Engineer: The target is a bacterial GAF domain-containing protein: MIAPPAATETKRLKVLWQYEVLDTVPEEVFDDLTELAATICEAPMALISLVDENRQWFKSKIGLTISETSRGHSFCAYAITQPGLFIVPDATLDPRFASSPMVVSEPKIRFYAGAPLITPDGHALGTLCVLDKVARQLGPNQREALRILAHHVVSQLELRRRSRELNNARQKNRHLQHQLSQLRAELAAAHDQLAKRAPRVCPQSPGRRKKRGQT
The starting nanobody, numbered sequentially, is: QVQLQESGGGLVQPGGSLRLSCAASGLTPIISRIGWFRQAPGKEREFVAMIRIRTGYIDYADSVKGRFTISRDNGKNTVYLQMDSLKPEDTAVYYCAAALLLIRSFRDESDIASWGQGTQVTVSS

Predicted structure:
């Protein structure tokens, strides 16, 4: 069974794509957060997973060599449709996931816990998640850490996007200033040509005195 | 405590190759990065290369990009530095280094938690 799409999915995808993070190279700031999640939760696998239209793609990964999977049957696709942490203590006992390729075949996932990556305007882009080959739970401190770290993943995405937007605006400003300089030079040249053709003094007709009409 | 032991240094002619090894013991989950620095006579120790153990992220100093390759052995706690197209400028004592999670930069030696004893690399005719 595939995960149902989130409400307002078209808008969610548009927001995701605005971050321009899909298919980019690894970045240490995201690897830091994934490593902390794995370490604090004592999990052998951890991901920053982004849910695209037809796939989930991993911005950061520990314990897996693949960079993406199909969206169907993915834990992350289900996780973004629900509020709060999404925890599957034993995937083999969950009808949504028991037949999933990642559960039936290597890496033979048994445990999933994911905190949704919620943008300031309320869209779930994906999850920061931890996975394990043994069924288990997370303690209260581990659950809280995962929530906090997911919040920081979003903060890094926001910073990354705003930095790119600022750089783009600076480039546009430089281009416009160059265009303005070129137009000013063209105007100056045109003005010089008009000054060469203008008469030195324009004749002015003397004004006529108006006469009051009388007898 | 993490302990690092370098090996593989030696004398090589310009244009030659050498492979350094760093055997790591006592690694804990909070040790995230292993890499290499070098110190030429009379100069400050400088960053060479780094690999993040769990994610595989790799960083190189500009001076060695395209000539040096950092890697690690699967299943072993050994990090390698393959040095090709060696130049006299590469002559230095090479140190293996390890850093914890949440450092500002592996390139900053003040963020290094543990150092090896160093191995000499000499490139001369």
């Amino acid at each position: 069974m595939i995960a149902p799409p989130a409400a307002t999915e078209t808008k969610r995808l548009k927001v995701l794509w605005q971050y321009e993070v899909l298919d980019t190279v690894p970045e240490e700031v995201f690897d830091d957060l994934t490593e902390l999640a794995a370490t604090i939760c004592e999990a052998p696998m951890a991901l920053i997973s982004l849910v695209d239209e037809n796939r989930q793609w991993f911005k950061s990964k520990i314990g897996l060599t693949i960079s993406e999977t199909s969206r169907g049957h993915s834990f992350c696709a289900y996780a973004i449709t629900q509020p709060g942490l999404f925890i599957v203590p034993d995937a083999t006992l969950d009808p949504r996931f028991a037949s999933s390729p990642m559960v039936v075949s290597e890496p033979k996932i048994r445990f999933y816990a994911g905190a949704p990556l919620i943008t300031p305007d309320g869209h779930a882009l994906g999850t920061l998640c931890v996975l394990d080959k043994v069924a288990r739970q997370l303690g209260p401190n581990q659950r809280e850490a995962l929530r906090i770290l997911a919040h920081h993943v979003v903060s890094q995405l926001e910073l990354r996007r705003r930095s790119r937007e600022l750089n783009n605006a600076r480039q546009k400003n430089r281009h416009l200033q160059h265009q303005l300089s070129q137009l000013r030079a063209e105007l100056a040249a045109a003005h010089d040509q008009l000054a060469k053709r203008a008469p030195r003094v324009c004749p002015q007709s003397p004004g006529r005195r108006k006469k009051r009409g009388q007898t | 405590q993490v302990q690092l032991q370098e090996s593989g240094g030696g004398l090589v002619q310009p244009g030659g190759s050498l492979r350094l090894s760093c055997a790591a013991s006592g690694l804990t989950p909070i040790i995230s990065r292993i890499g290499w620095f070098r110190q030429a006579p009379g100069k400050e120790r400088e960053f060479v290369a780094m690999i993040r153990i769990r994610t595989g992220y790799i960083d190189y100093a500009d001076s060695v990009k395209g000539r040096f390759t950092i890697s690690r052995d699967n299943g072993k706690n050994t990090v390698y530095l393959q040095m090709d197209s060696l130049k006299p400028e590469d002559t230095a004592v090479y140190y293996c280094a390890a850093a914890l999670l949440l450092i500002r930069s592996f390139r900053d030696e003040s963020d290094i938690a543990s150092w090896g004893q160093g191995t000499q690399v000499t490139v001369s005719s």

Analyst: All structures and binding outcomes here are computed, not measured.

Engineer: The first edit is glycine 56 to aspartate in the binder's CDR2, where glycine makes no steady target contact. Would it improve predicted binding?

Analyst: Yes, an improvement, and it becomes the template. Asp56 forms a salt bridge with target Lys61, which probably outweighs binder Arg54 losing its hydrogen bond to the backbone of target Ala43.

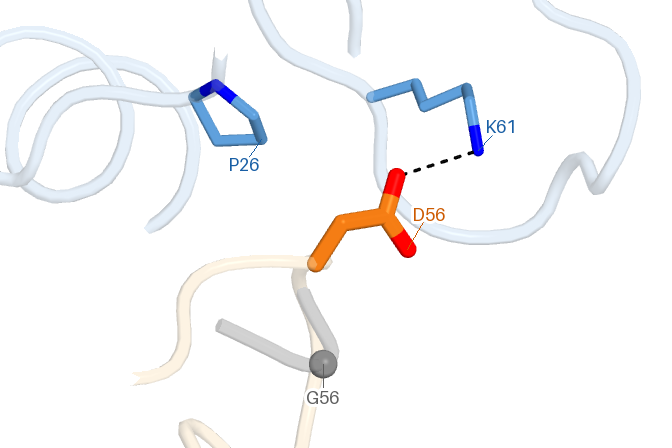
Glycine 56 to aspartate beside target Pro26 and Lys61, with the old side chain gray, the new one orange and target residues blue. Throughout, dashed lines are the polar contacts of just the one model drawn; the discussion ignores those that don't recur across predictions.

Engineer: Take serine 32 to tyrosine in CDR1, arginine 54 to leucine in CDR2 and phenylalanine 106 to tyrosine in CDR3. Ser32 grazes target Glu35, Arg54 rests against target Glu35 and Ile62 and hydrogen-bonds to Thr39, and Phe106 has no steady contact. Is affinity likely to rise or fall?

Analyst: It is predicted to fall sharply. No reliable pose emerges, so contacts cannot tell us which edit is responsible.

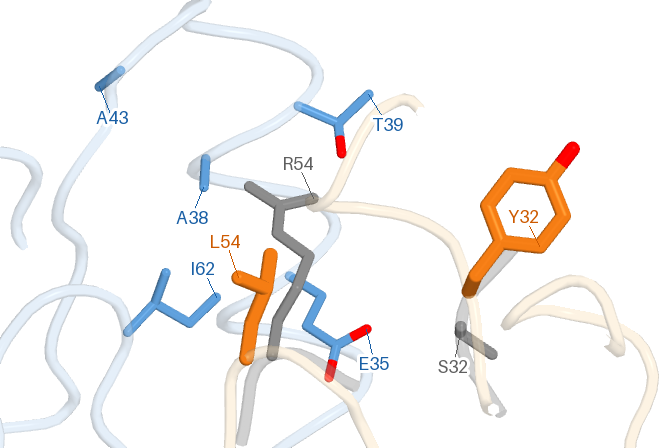
Arginine 54 to leucine and serine 32 to tyrosine, with target Glu35, Thr39 and Ile62.

Engineer: Are tyrosine 57 to serine in CDR2, with leucine 101 to phenylalanine and leucine 102 to methionine in CDR3, expected to increase affinity? Tyr57 lies against the target's Pro26, Glu27 and Glu28. Both leucines meet its Leu36, and Leu101 also meets Glu35.

Analyst: No, a large decrease is expected, with no trustworthy pose. Removing a ring while reshaping two hydrophobic contacts may disturb too much packing.

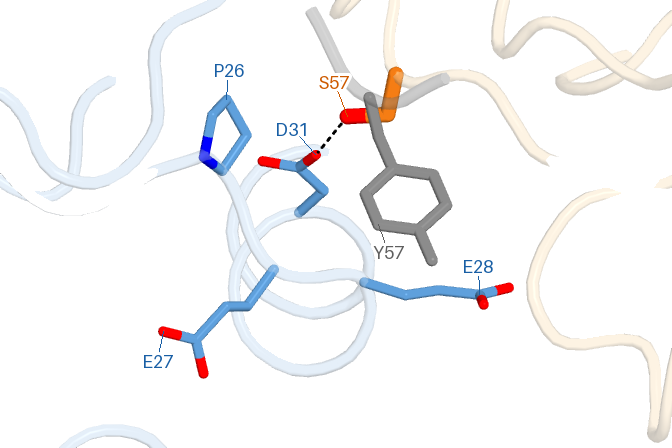
Tyrosine 57 to serine, with target Pro26, Glu27 and Glu28.

Engineer: Consider arginine 33 to serine in CDR1, methionine 50 to lysine in CDR2 and leucine 102 to asparagine. Arg33 forms salt bridges with target Glu28 and Asp32, Met50 brushes Glu28, and Leu102 contacts target Leu36. Would this improve on the template?

Analyst: No, a major predicted setback. Lys50 pairs with target Glu28, but Ser33 and Asn102 hardly reach the target, and binder Tyr57 leaves target Pro26. The new charge pair apparently cannot cover those losses.

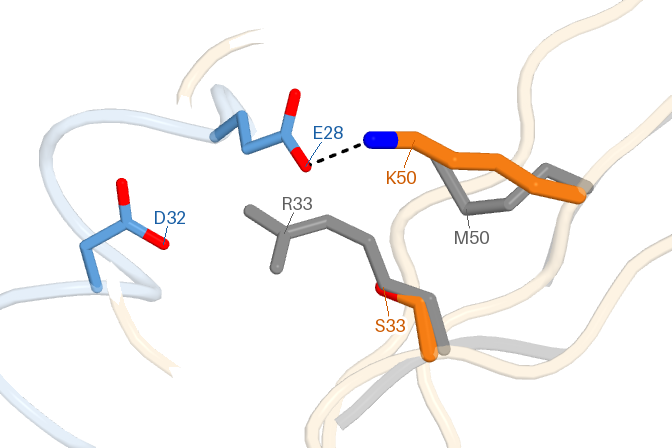
Arginine 33 to serine and methionine 50 to lysine, with target Glu28 and Asp32.

Engineer: What about tyrosine 57 to phenylalanine, at the ring against target Pro26, Glu27 and Glu28? A likely gain or loss?

Analyst: Neither; predicted affinity holds, and the template stays. Phe57 keeps target Glu27 and Glu28, though not Pro26, suggesting the hydroxyl adds little.

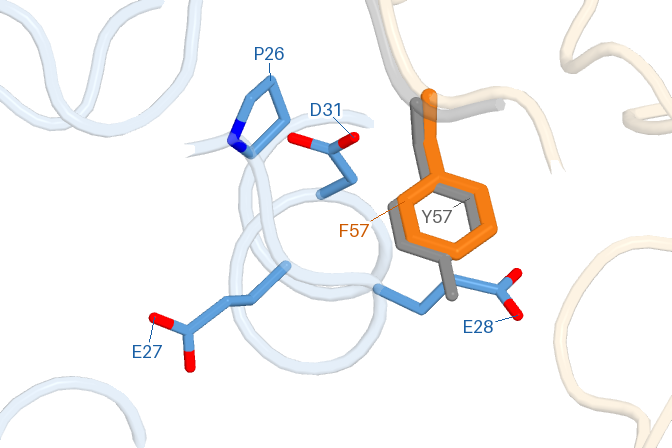
Tyrosine 57 to phenylalanine, with target Pro26, Glu27 and Glu28.

Engineer: Is an increase expected from proline 29 to tyrosine in CDR1, serine 32 to threonine and arginine 54 to glutamine? Pro29 and Ser32 skim target Glu35, while Arg54 contacts target Glu35, Thr39 and Ile62.

Analyst: No, a steep decrease is expected. The pose is too uncertain to explain it or single out an edit.

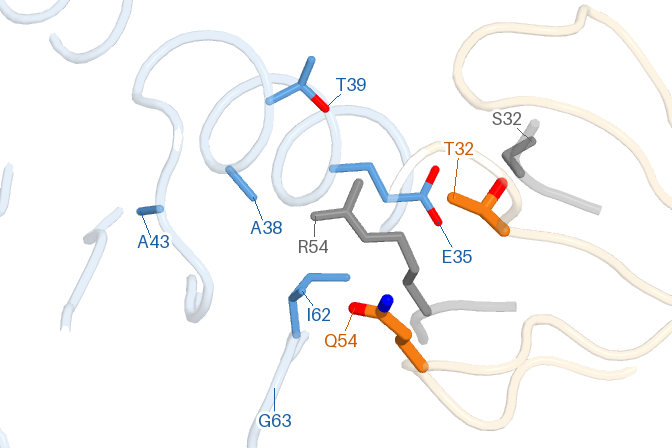
Arginine 54 to glutamine and serine 32 to threonine, with target Glu35, Thr39 and Ile62.

Engineer: Would tyrosine 57 to glutamate, again facing target Pro26, Glu27 and Glu28, make a better template?

Analyst: No, it is a large predicted setback, without a dependable pose. Glutamate gives up the ring and brings negative charge toward two target glutamates, so lost packing and repulsion are both plausible.

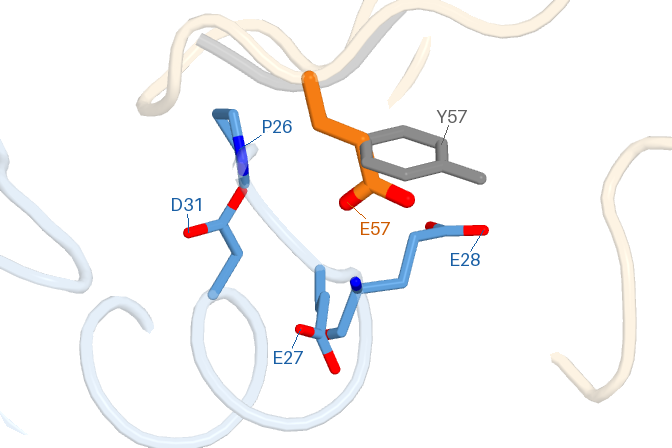
Tyrosine 57 to glutamate, laid onto the earlier design's pose, with target Pro26, Glu27 and Glu28.

Engineer: Take arginine 52 to lysine in CDR2, aspartate 56 to glycine and leucine 101 to phenylalanine. Arg52 bridges to the target's Glu28, Asp32 and Glu35 and leans on Asp31. Asp56 pairs with its Lys61, and Leu101 meets its Glu35 and Leu36. Gain or loss?

Analyst: A heavy loss is predicted, and the binder finds no convincing placement. The design undoes the earlier gain, and lysine may not span several carboxylates as arginine's broad guanidinium group can.

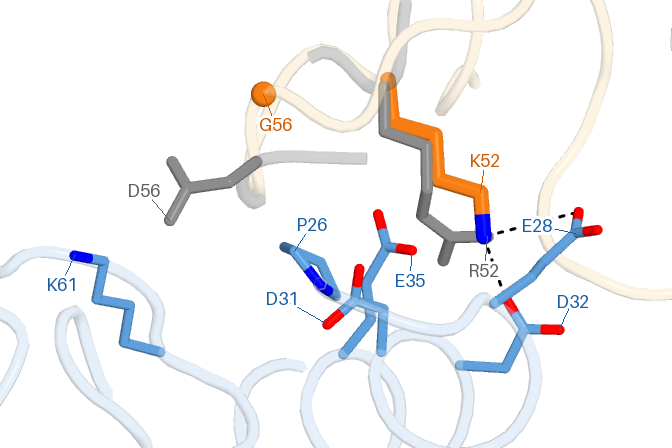
Arginine 52 to lysine and aspartate 56 to glycine, with target Glu28, Asp32, Glu35 and Lys61.

Engineer: Should we expect higher affinity from arginine 33 to asparagine, threonine 55 to histidine in CDR2 and aspartate 56 to glutamine? Arg33 pairs with target Glu28 and Asp32, and Asp56 with target Lys61. Thr55 hydrogen-bonds to target Asp31 and touches Ile62.

Analyst: No, much lower affinity is expected, with no reliable pose. Two salt-bridging charges disappear and histidine may crowd its site, but these effects cannot be separated.

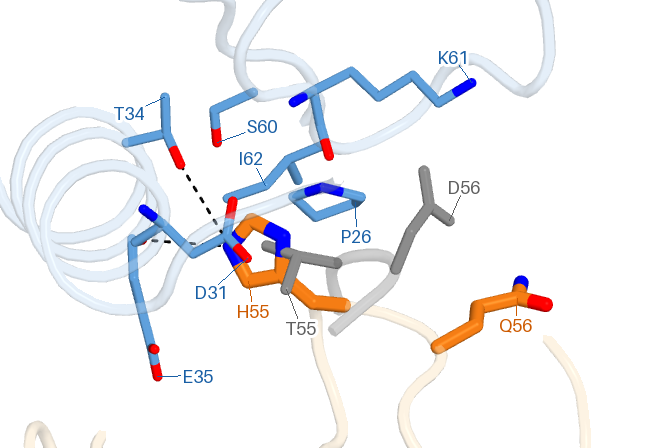
Threonine 55 to histidine and aspartate 56 to glutamine, with target Asp31, Lys61 and Ile62.

Engineer: Would tyrosine 57 to valine, leucine 101 to asparagine and leucine 102 to methionine improve the template? The ring covers target Pro26 through Glu28, and both leucines meet target Leu36.

Analyst: No, a severe predicted setback, leaving the pose unresolved. A smaller residue at 57 and a polar one at 101 may together sacrifice too much packing.

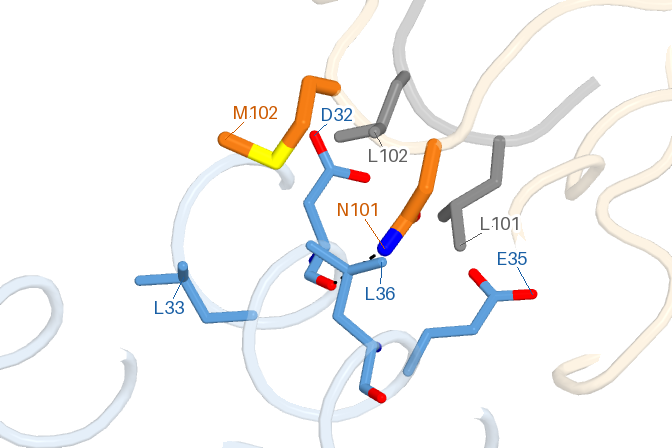
Leucine 101 to asparagine and leucine 102 to methionine, with target Glu35 and Leu36.

Engineer: Consider serine 32 to tyrosine, isoleucine 53 to arginine in CDR2 and isoleucine 103 to phenylalanine in CDR3. Ser32 grazes target Glu35, and neither isoleucine has a steady contact. Gain or loss?

Analyst: A gain is predicted, and all three enter the template. Tyr32 settles against target Glu35, while Arg53 makes no lasting contact. Phe103 covers the target's helical Asp32, Leu33 and Leu36, and its backbone hydrogen-bonds to that aspartate. The backbones of binder Asp56 and Tyr57 now bond to target Asp31.

The added packing and hydrogen bonds may offset two lost salt bridges, binder Arg33 to target Asp32 and binder Arg52 to target Glu35, though no edit is isolated.

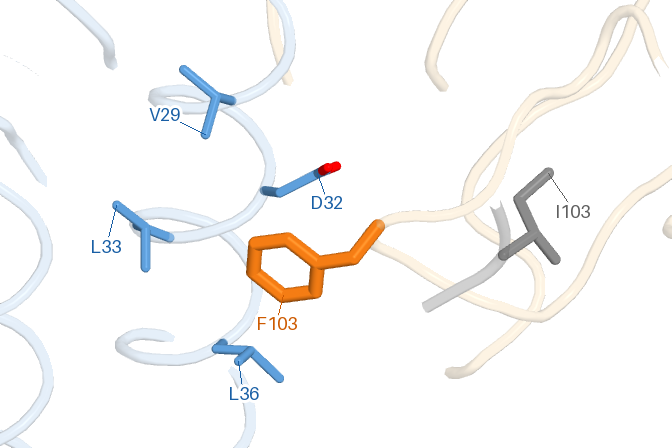
Isoleucine 103 to phenylalanine, with the old binder laid onto the new pose, beside target Asp32, Leu33 and Leu36.

Engineer: Are proline 29 to histidine, arginine 33 to lysine and arginine 54 to leucine expected to increase affinity? Pro29 now lacks steady contact, and Arg33 pairs with target Glu28. Arg54 bridges to target Glu35, bonds to Thr39 and touches Ile62.

Analyst: Yes, an increase is expected, making this the template. His29 has no steady contact, Lys33 keeps target Glu28, and Leu54 keeps target Ile62. Target Glu35 now bonds with binder Arg52 and Thr55, perhaps because Arg54 no longer competes for it.

Tyr32 and Leu54 both appeared in the second design, so that loss may reflect phenylalanine 106 to tyrosine or the different surrounding residues.

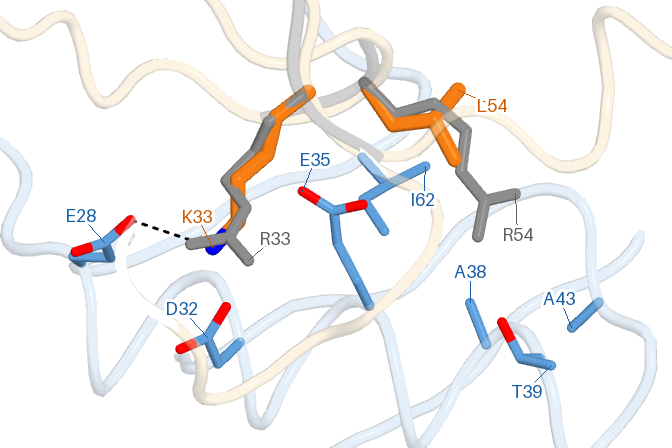
Arginine 54 to leucine and arginine 33 to lysine, with target Glu28, Glu35 and Ile62.

Engineer: Would tyrosine 32 to glutamine, arginine 52 to glutamate and phenylalanine 103 to threonine be an improvement? Tyr32 contacts the target's Glu35 and Thr39, Arg52 bridges to its Glu28, Asp32 and Glu35, and Phe103 covers its Asp32, Leu33 and Leu36.

Analyst: No, a large predicted setback, with no credible pose. Reversing a charge amid acidic residues probably causes repulsion, and two rings vanish as well.

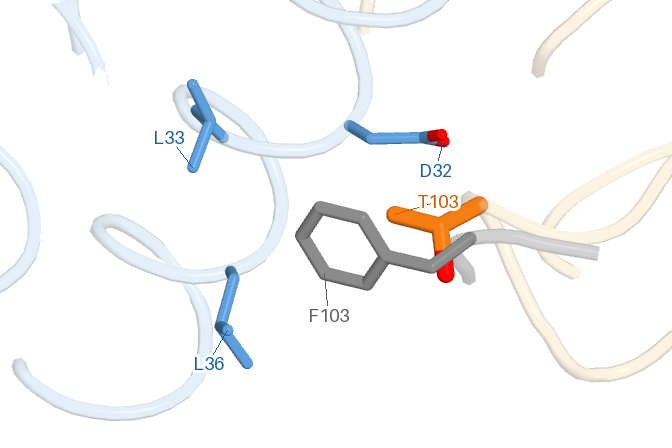
Phenylalanine 103 to threonine, laid onto the earlier design's pose, with target Asp32, Leu33 and Leu36.

Engineer: Take leucine 54 to tyrosine, tyrosine 57 to tryptophan and arginine 104 to glutamine in CDR3. Leu54 meets target Ile62, Tyr57 contacts target Pro26 through Glu28 and Asp31, and Arg104 brushes target Glu28. Gain or loss?

Analyst: A large loss is predicted. Both new rings keep the old contacts, and Gln104 has no steady partner. However, binder Tyr32 loses target Glu35 and Thr39, and binder Lys33 loses target Glu28. The extra bulk may shift CDR1, and the missing positive charge could also matter.

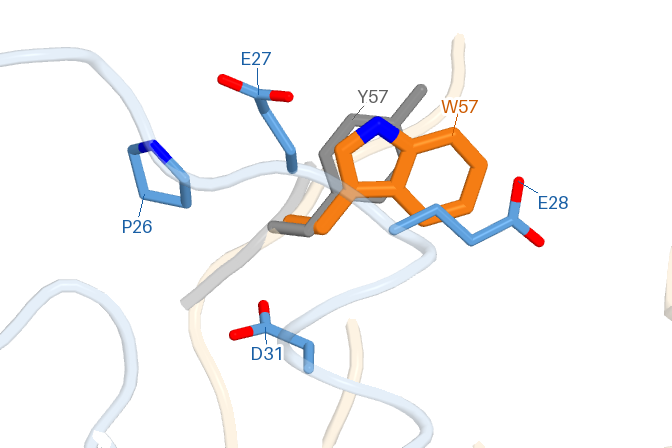
Tyrosine 57 to tryptophan, with target Pro26, Glu27, Glu28 and Asp31.

Engineer: Is threonine 55 to asparagine expected to increase affinity? Thr55 hydrogen-bonds to target Asp31 and Glu35, and nestles against both and Ile62.

Analyst: No, a large decrease is expected. Asn55 still touches target Asp31 and Ile62 but makes neither hydrogen bond, while binder Arg52 adds packing against target Asp32. Threonine's hydroxyl seems to be placed where asparagine's amide cannot substitute.

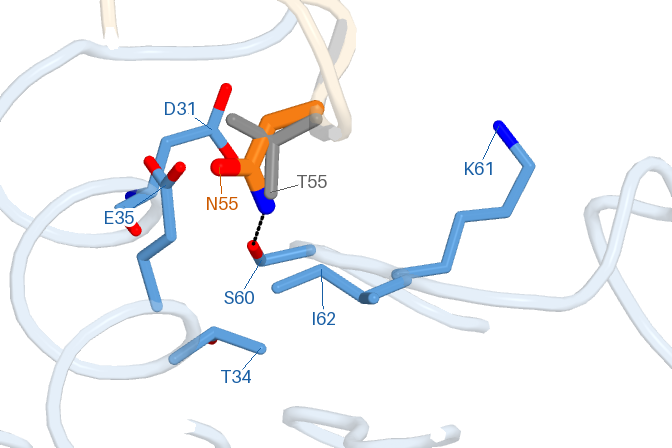
Threonine 55 to asparagine, with target Asp31, Glu35 and Ile62.

Engineer: Which design is best overall?

Analyst: The twelfth, which has a confidently modelled interface and is predicted to bind far better than the start. It carries His29, Tyr32, Lys33, Arg53, Leu54, Asp56 and Phe103: QVQLQESGGGLVQPGGSLRLSCAASGLTHIIYKIGWFRQAPGKEREFVAMIRRLTDYIDYADSVKGRFTISRDNGKNTVYLQMDSLKPEDTAVYYCAAALLLFRSFRDESDIASWGQGTQVTVSS

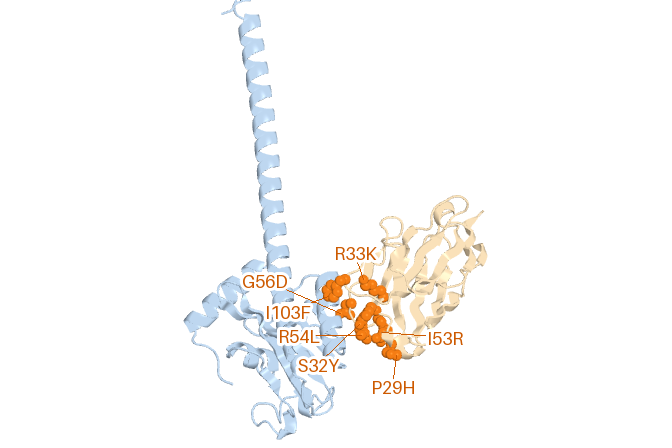
The final complex, with the target pale blue, the binder pale orange and side chains differing from the start as orange spheres.

Engineer: What does this target want from a binder?

Analyst: The predictions favor positive charge facing its acidic helix, with arginine at binder position 52 and lysine or arginine at 33. They favor Thr55 for hydrogen bonds to target Asp31 and Glu35, and Asp56 opposite target Lys61.

Around these, they favor packing: tyrosine or phenylalanine at 57, Tyr32 on target Glu35, Leu54 on target Ile62, and Leu102 and Phe103 on target Leu36. They argue most directly against glutamate at 57 and asparagine at 55. Combined edits also caution against removing the positive charges at 33 and 52, shrinking the rings or making the CDR3 leucines polar.